# Reading the interface between a minibinder and TuaG

We began with a binder of 65 residues that laid two helices against a mostly helical patch of its target, the putative teichuronic acid biosynthesis glycosyltransferase TuaG from Bacillota. All the structures and binding outcomes here were computed, not measured.

The target sequence: MKNDKEKIKDKVSVITPTYNSALYIADTIQSVINQTYTNWEMIIVDDHSNDETVKKIREIEDPRIKVIVLEKNSGAAIARNTALQEADGEYFAFLDSDDLWKKDKLAKQISFMKDNHYDFTSTAYEHVSEDGEKLGVVVPASKKLDYNGILKYCPGNSTVIYNAKNLGVFFIPDIKRRNDFVMWLQVIKKSHYHYGLPEVLTYYQVREGSLSSKKTDLVKYQWKVYREIEKLPLWKSSYLLLHKTVSILLK

The starting binder: MSEEEIEEDKEDFKEVMKMIAKLLPGLKKEAEGGEEARKEVKKKLRIVSSAFIMFVSIFLYDLSQ

Co-folded model of the target and the binder:
């Protein structure tokens, strides 16, 4: 895969892979439409949903929204790479199909990047219930991270914006889980630093039943990223796993 | 291993030990919540102990090379 498109100055490409998100996708799209920063495109790649997801996306009429429906269920990494291939904005922003942005998220984060000449940024985010109730959990943005920092403190996917005109486009391998973590590890190697804007600009919707399966898969795919993708030494991989285990328990 | 790599490894080890030191008072307090809470604390301690033993064993093996 490749993206040789000339990147359009000040344009934000919003990358949104989706699968069976009929309950959430309309609100997620509306949070982008409501942005005070208007110079964006939204590239939604549907991974062959079998619910009302595609119908709900197509009911929303905005010329800045592009929808690509995959011919078969191909996985999140392929859906993400397909969106990345189509993007032509200077800035790539990432938004999960069930997350929400505050009205001024793009305006504030793009200003933060421009004013400081930062190429790779994230923000804080807050947990909300499916009906929009704040759950009292705020995950802060790490102020400044290098490669080793990203290994320990992966920024939330729906909080990230990076300057693709300056850094390029990064395609990820076909990994089942943690494809966002893999991407940030690629980005940080080029940008050298990540910078956090200490504002809550993203709402992460917590869904029942996802927590227990996430924990077992998370350990497996964290280890695969450390050992097989990043090819880190065994001792460092075990340290990172210990660090993450203790961090989870400290919450 | 270079001198810089050895010093970085020492700092990583110190960081993890500080994190564990922060964790233990909270687990001790949680264990005071009765028999079920004590069982959950023991489970958490087994998880951390296993990860710690794995890390230390691998780290010592790597240093011996």
């Amino acid at each position: 895969m490749k993206n040789d498109k000339e990147k359009i100055k000040d344009k934000v490409s919003v990358i949104t892979p989706t699968y069976n998100s009929a309950l959430y996708i309309a609100d997620t799209i509306q949070s982008v439409i409501n942005q005070t920063y208007t110079n964006w495109e939204m590239i939604i790649v549907d991974d062959h949903s079998n619910d009302e997801t595609v119908k709900k996306i197509r009911e929303i009429e905005d010329p800045r929204i592009k929808v690509i429906v995959l011919e078969k269920n191909s996985g999140a990494a392929i859906a993400r790479n397909t969106a990345l291939q189509e993007a032509d904005g200077e800035y790539f922003a990432f938004l999960d199909s069930d997350d929400l942005w505050k009205k001024d998220k793009l305006a504030k984060q793009i200003s933060f990047m421009k004013d400081n000449h930062y190429d790779f940024t994230s923000t804080a985010y807050e947990h909300v219930s499916e009906d929009g109730e704040k759950l009292g959990v705020v995950v802060p943005a790490s102020k400044k991270l290098d490669y080793n920092g990203i290994l320990k403190y992966c920024p939330g996917n729906s909080t990230v914006i990076y300057n693709a005109k300056n850094l390029g486009v990064f395609f990820i391998p076909d990994i089942k889980r943690r494809n966002d973590f893999v991407m940030w590890l690629q980005v940080i190697k080029k940008s050298h630093y990540h910078y956090g804007l200490p504002e809550v600009l993203t709402y992460y919707q917590v869904r029942e039943g996802s927590l227990s399966s996430k924990k077992t898969d998370l350990v497996k795919y964290q280890w695969k990223v450390y050992r097989e993708i990043e090819k880190l030494p065994l001792w460092k991989s075990s340290y990172l796993l210990l660090h993450k285990t203790v961090s989870i328990l400290l919450k | 291993m270079s001198e810089e790599e050895i010093e970085e490894d020492k700092e990583d080890f110190k960081e993890v030990m500080k994190m564990i030191a922060k964790l233990l008072p909270g687990l001790k307090k949680e264990a005071e919540g009765g028999e079920e809470a004590r069982k959950e604390v023991k489970k958490k301690l087994r998880i951390v102990s296993s990860a710690f033993i794995m890390f230390v064993s691998i780290f010592l093996y790597d240093l011996s090379q």

Residues numbered up to 65 are the binder's, and those with three-digit numbers are the target's. Along the binder's first helix, V16, M19, I20 and L23 covered a hydrophobic strip that included L242, V246, L249 and L250, while E15 made polar contacts with K152 and H243. The second helix ran from K44, beside L249, past A51, F52 and F55 around L242, to I58 and D62 at W235.

Each mutant was built on the best design so far, which I will call the parent, and compared with it.

## The second helix around target S238

Let us start with M54V, which roughly matched the parent in predicted binding. Methionine had rested on W223 and S238, whereas the shorter valine only grazed S238. Giving up W223 cost nothing evident, which suggested that this contact carried little weight. The parent was kept.

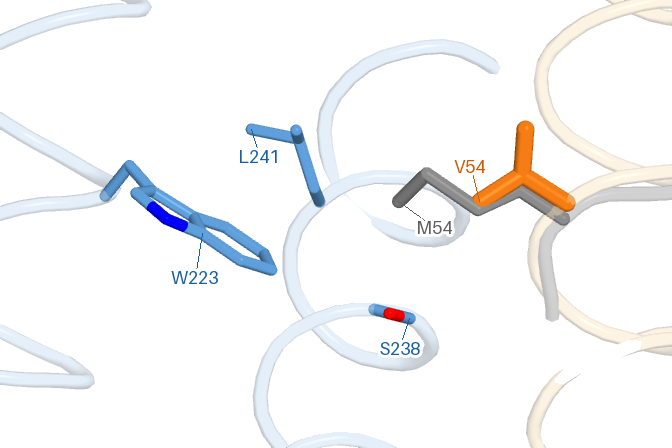
M54V beside target W223, S238 and L241, with the old side chain in gray, the new one in orange and the target's residues in blue. Only one of the repeated predictions is pictured each time, with dashes for its possible hydrogen bonds; only those that persist from model to model count as bonds in the text.

Versus the parent, M54K/D62K was predicted to bind about equally well. K54 still reached W223, and K62 lay against W235 as the aspartate had, although E8 lost its hydrogen bond to N148. Lysine has a long hydrocarbon stem that can lie along an aromatic ring, perhaps the reason these positive charges were tolerated. Neither mutation was carried forward.

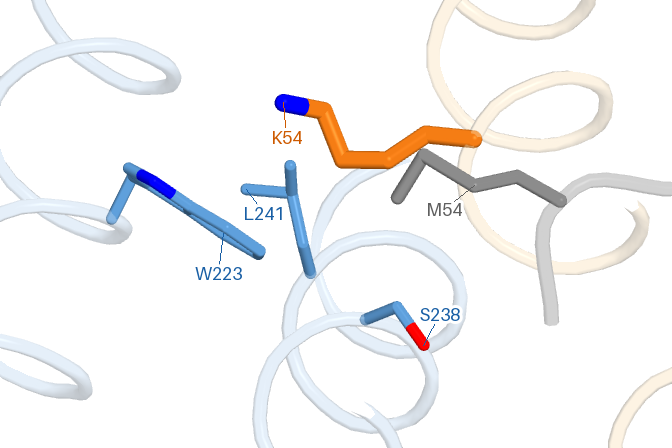
M54K with target W223, S238 and L241.

In comparison to the parent, the binder carrying K22R/F55R showed a loss of predicted affinity. K22 had merely brushed L250, while F55 had nestled among S238, Y239 and L242. The mutant could not be placed reliably on the target, so we had no new contacts to read. A charge in the largely hydrophobic seat of F55 seemed the likelier culprit, but the mutations were not separated, and both were dropped.

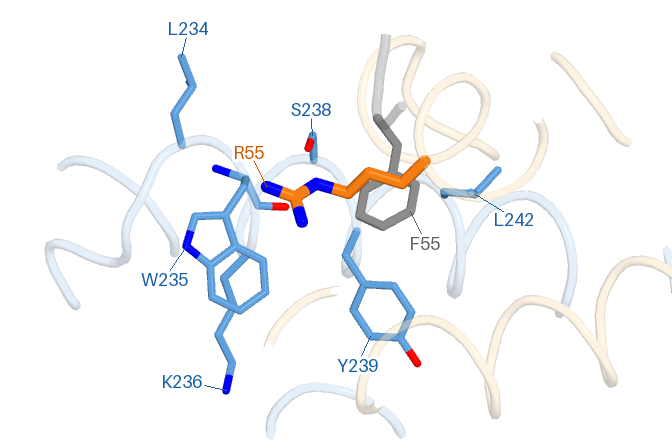
F55R, laid onto the parent's pose, with target L234, W235, K236, S238, Y239 and L242.

Against the target, the I58S form was predicted to perform far better than the parent. Serine kept the isoleucine's contacts with L234 and W235 and added a hydrogen bond to S238, while D9 eased away from W235. A small polar side chain apparently suited this spot, next to a target hydroxyl, better than a branched hydrocarbon did. This mutant became the parent.

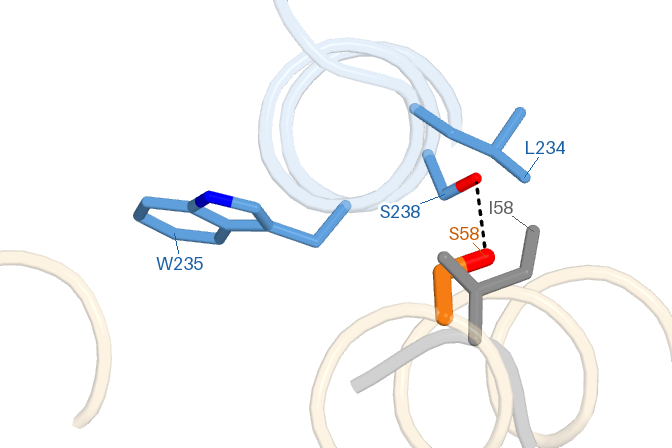
I58S with target L234, W235 and S238.

For M54F/S58N, the computed verdict on binding was about neutral. M54 had touched W223 in this parent, and phenylalanine reached S238 as well. N58 stayed on L234 and W235 without the hydrogen bond to S238, and D9 returned to W235. Either that bond mattered less than having a compact polar residue at 58, or the added packing made up for it. The parent kept M54 and S58.

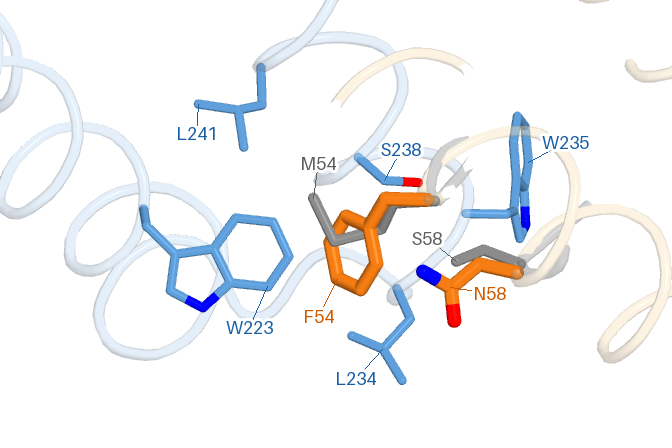
M54F/S58N with target W223, L234, W235, S238 and L241.

## The polar cluster at target K152 and the neighbouring core

Grafting E15Y onto the parent greatly loosened its predicted grip. Glutamate had formed a salt bridge with K152 and hydrogen bonds with Y153 and H243; with tyrosine, no dependable binding arrangement emerged. A bulky, rigid ring probably could not fit among partners that a slender, flexible side chain had reached together. E15 stayed.

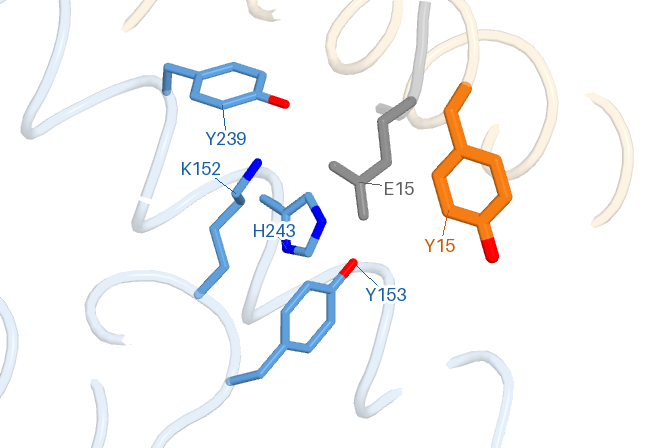
E15Y with target K152, Y153, Y239 and H243.

Next came V16I/A51L, which outperformed the parent by a wide margin in the predictions. Valine had touched Y239 and L242, and isoleucine extended that reach to H243 and V246. Alanine had met only L242, and leucine added L241 and T245. Elsewhere, E15 gained a hydrogen bond to Y239, F55 met W235, and S58 bonded to the W235 backbone, although I20 left V246.

The larger hydrophobic side chains plausibly filled spare room on both sides of L242, but I cannot divide the credit between them. Both went into the new parent.

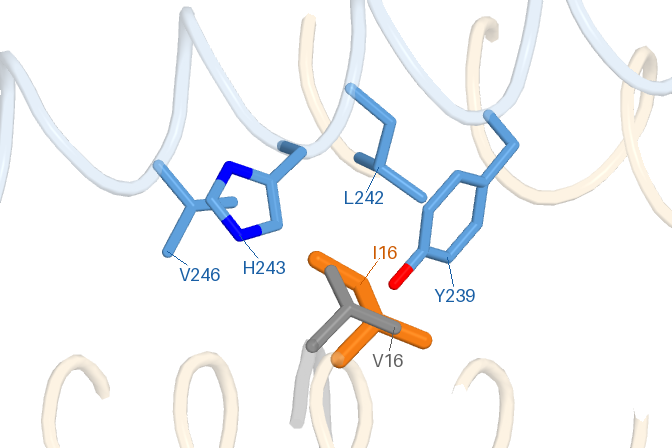
V16I with target Y239, L242, H243 and V246.

Versus that parent, D9K/E15Q was expected to bind about as well. Lysine settled onto W235, which D9 had hardly reached, and E8 gained a salt bridge with K236. Glutamine kept the glutamate's hydrogen bonds to Y153, Y239 and H243 and replaced the K152 salt bridge with another hydrogen bond. Shape and hydrogen bonding may therefore have mattered more than charge at 15, unless the other gains masked a cost. Neither mutation was kept.

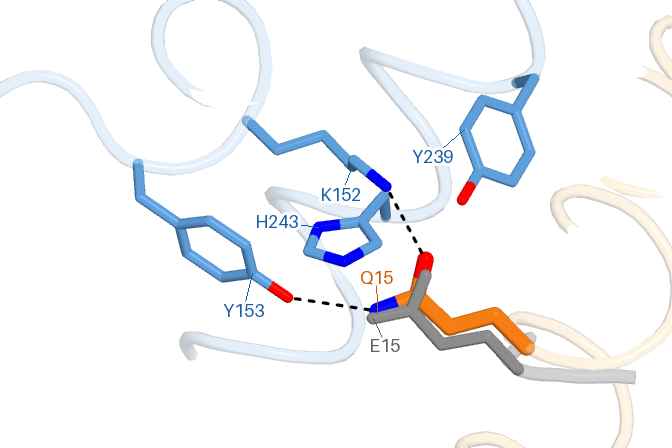
E15Q with target K152, Y153, Y239 and H243.

## The leucine pair, target L249 and L250

Compared with the parent, the binder carrying K44Y showed a large loss of predicted affinity. Yet tyrosine lay against L249 just as lysine had, and L23 even picked up V246. The contacts did not explain this result. K44 was retained.

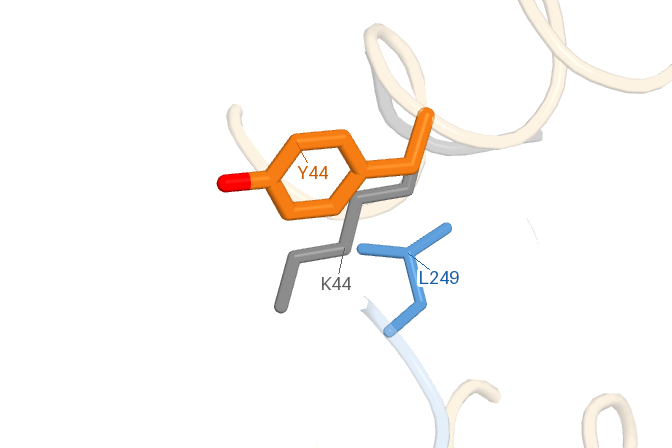
K44Y with target L249.

The M19T/L23E form performed far worse against the target than the parent, as modelled. M19 had stretched across H243, V246, S247 and L250, and L23 had covered L249 and L250. The mutant's position on the target was too uncertain to interpret. Threonine is short and partly polar, and glutamate is costly to strip of water against leucines, so either could have spoiled this hydrophobic patch. The parent stood.

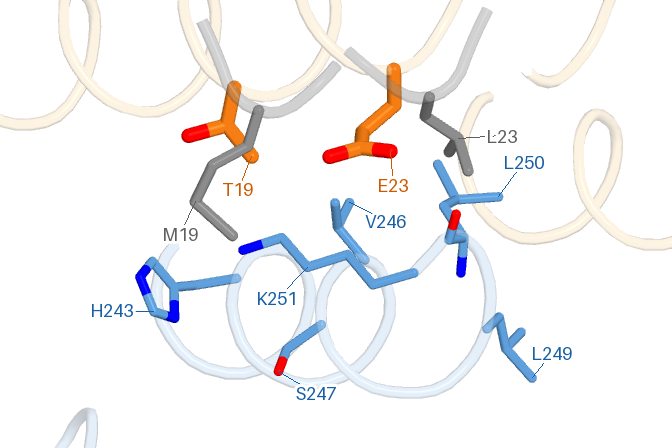
M19T/L23E with target H243, V246, S247, L249, L250 and K251.

## The surface around target W235 and K236

Turning to D12N, the predicted verdict on binding was unfavorable. Aspartate had formed salt bridges with K152 and K236, along with packing and a backbone hydrogen bond at Y239. Asparagine kept only the packing. Elsewhere, E8 paired with K236 and F55 met L242, while D62 lost a hydrogen bond to W235. Because aspartate and asparagine are nearly the same size, the missing negative charge was the natural explanation. D12 stayed.

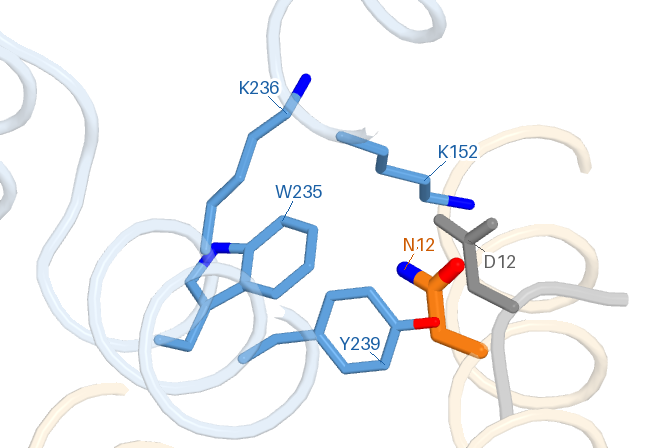
D12N with target K152, W235, K236 and Y239.

Grafting D9Y onto the parent improved its predicted grip. Where aspartate had only skimmed W235, tyrosine packed against it. E5 and E8 also closed in on that tryptophan, E5 with a hydrogen bond. Enclosing the ring apparently outweighed the loss of the D12 salt bridge to K152, the L51 contact with T245 and the D62 hydrogen bond to W235. This mutant became the parent.

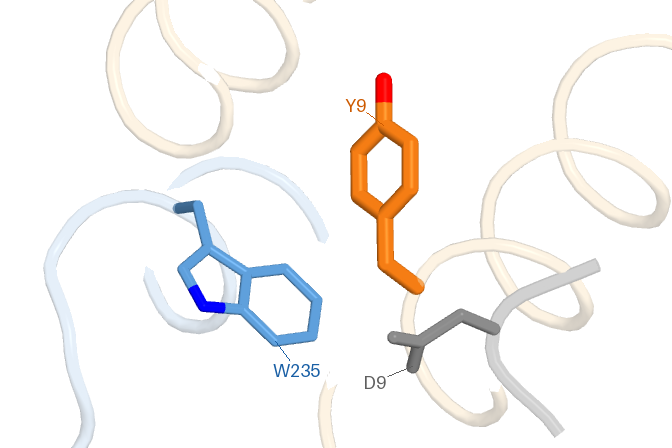
D9Y with target W235.

## Along the target helix from S238 to L250

M54F, now on its own, about matched the parent in computed binding. Methionine here touched S238, and phenylalanine added W223. Other contacts shifted both ways: F55 gained L242 and L51 traded L241 for T245, for example, while E15 lost its hydrogen bond to H243 and S58 its bond to the W235 backbone. As with valine and lysine, the choice at 54 seemed to matter little, and methionine remained.

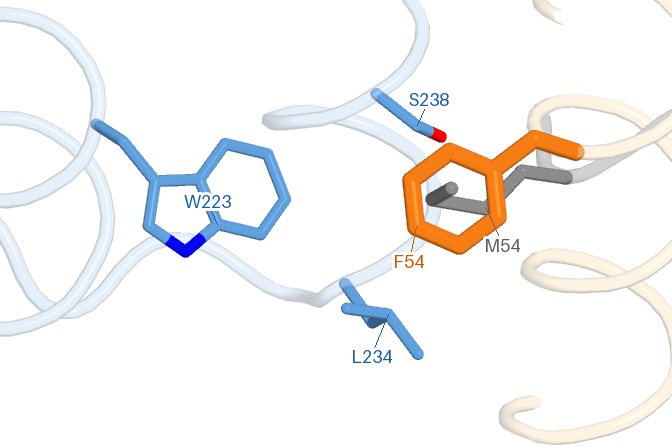
M54F with target W223, L234 and S238.

Versus the parent, I16N was predicted to bind worse. Asparagine held on to Y239 and L242 but gave up the isoleucine's contacts with H243 and V246. M19 also slipped off L250, and E5 off W235. A polar amide was probably a poor substitute for hydrocarbon in the middle of the interface. That argued for keeping I16, though it did not tell us how much isoleucine had gained over valine.

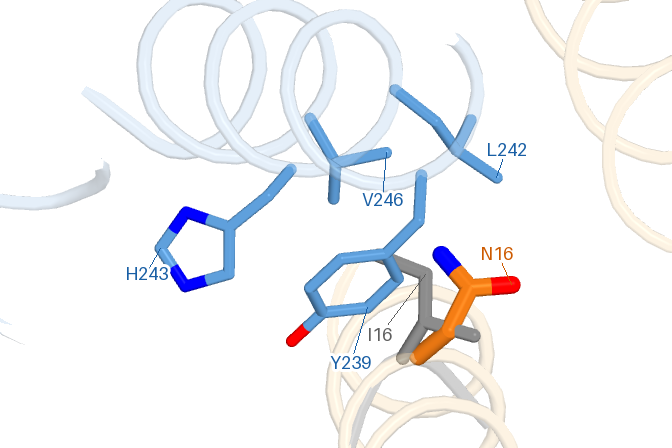
I16N with target Y239, L242, H243 and V246.

In comparison to the parent, the binder carrying Y9W/M19L showed little change in predicted affinity. Tryptophan lay on W235 as tyrosine had. Leucine kept the methionine's contacts with H243 and L250 but not V246 or S247, and F55 lost S238. Each mutation preserved the character of its position, aromatic at 9 and hydrophobic at 19, which may be why the pair was tolerated. Neither was adopted.

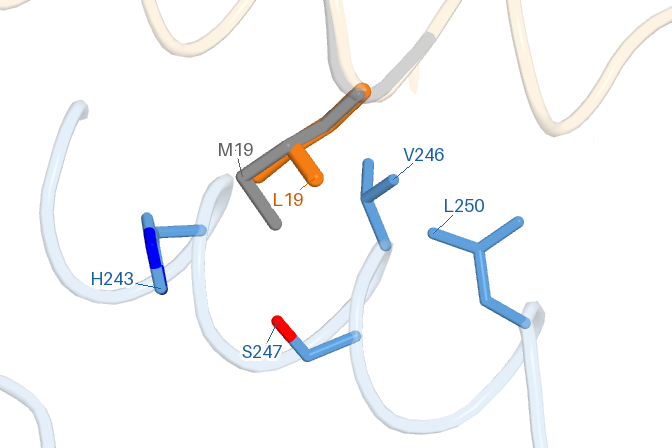
M19L with target H243, V246, S247 and L250.

## The interface as a whole

The best design overall carried D9Y/V16I/A51L/I58S. It was predicted to bind far better than the starting design, and its interface was modelled with confidence.

Its sequence: MSEEEIEEYKEDFKEIMKMIAKLLPGLKKEAEGGEEARKEVKKKLRIVSSLFIMFVSSFLYDLSQ

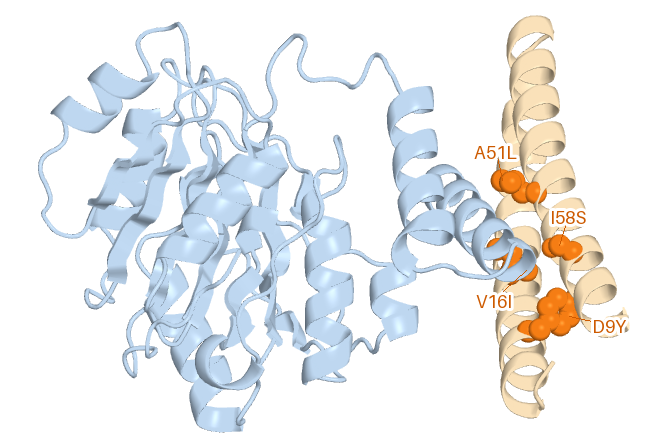
The whole final complex, with the target in pale blue, the binder in pale orange and the side chains that differ from the start as orange spheres.

So what did this target want from a binder? In the middle, the predictions favored well-filled hydrophobic packing around target L242 and V246, supplied by binder I16 and L51 together and continued by M19 and L23 toward the target's leucine pair. At target W235, they favored an aromatic residue at binder position 9 and a compact polar one, such as serine, at 58. Along the polar edge, they favored a negative charge at 12, near the target's lysines, and a slender hydrogen-bonding side chain at 15, glutamate or perhaps glutamine. Position 54 accepted everything tried.

The changes to avoid, by these predictions, were tyrosine in place of E15 or K44, loss of the charge at 12 and a polar residue at 16. Polar or charged replacements at 19, 23 and 55 were disfavored too, though that evidence came only from paired mutations.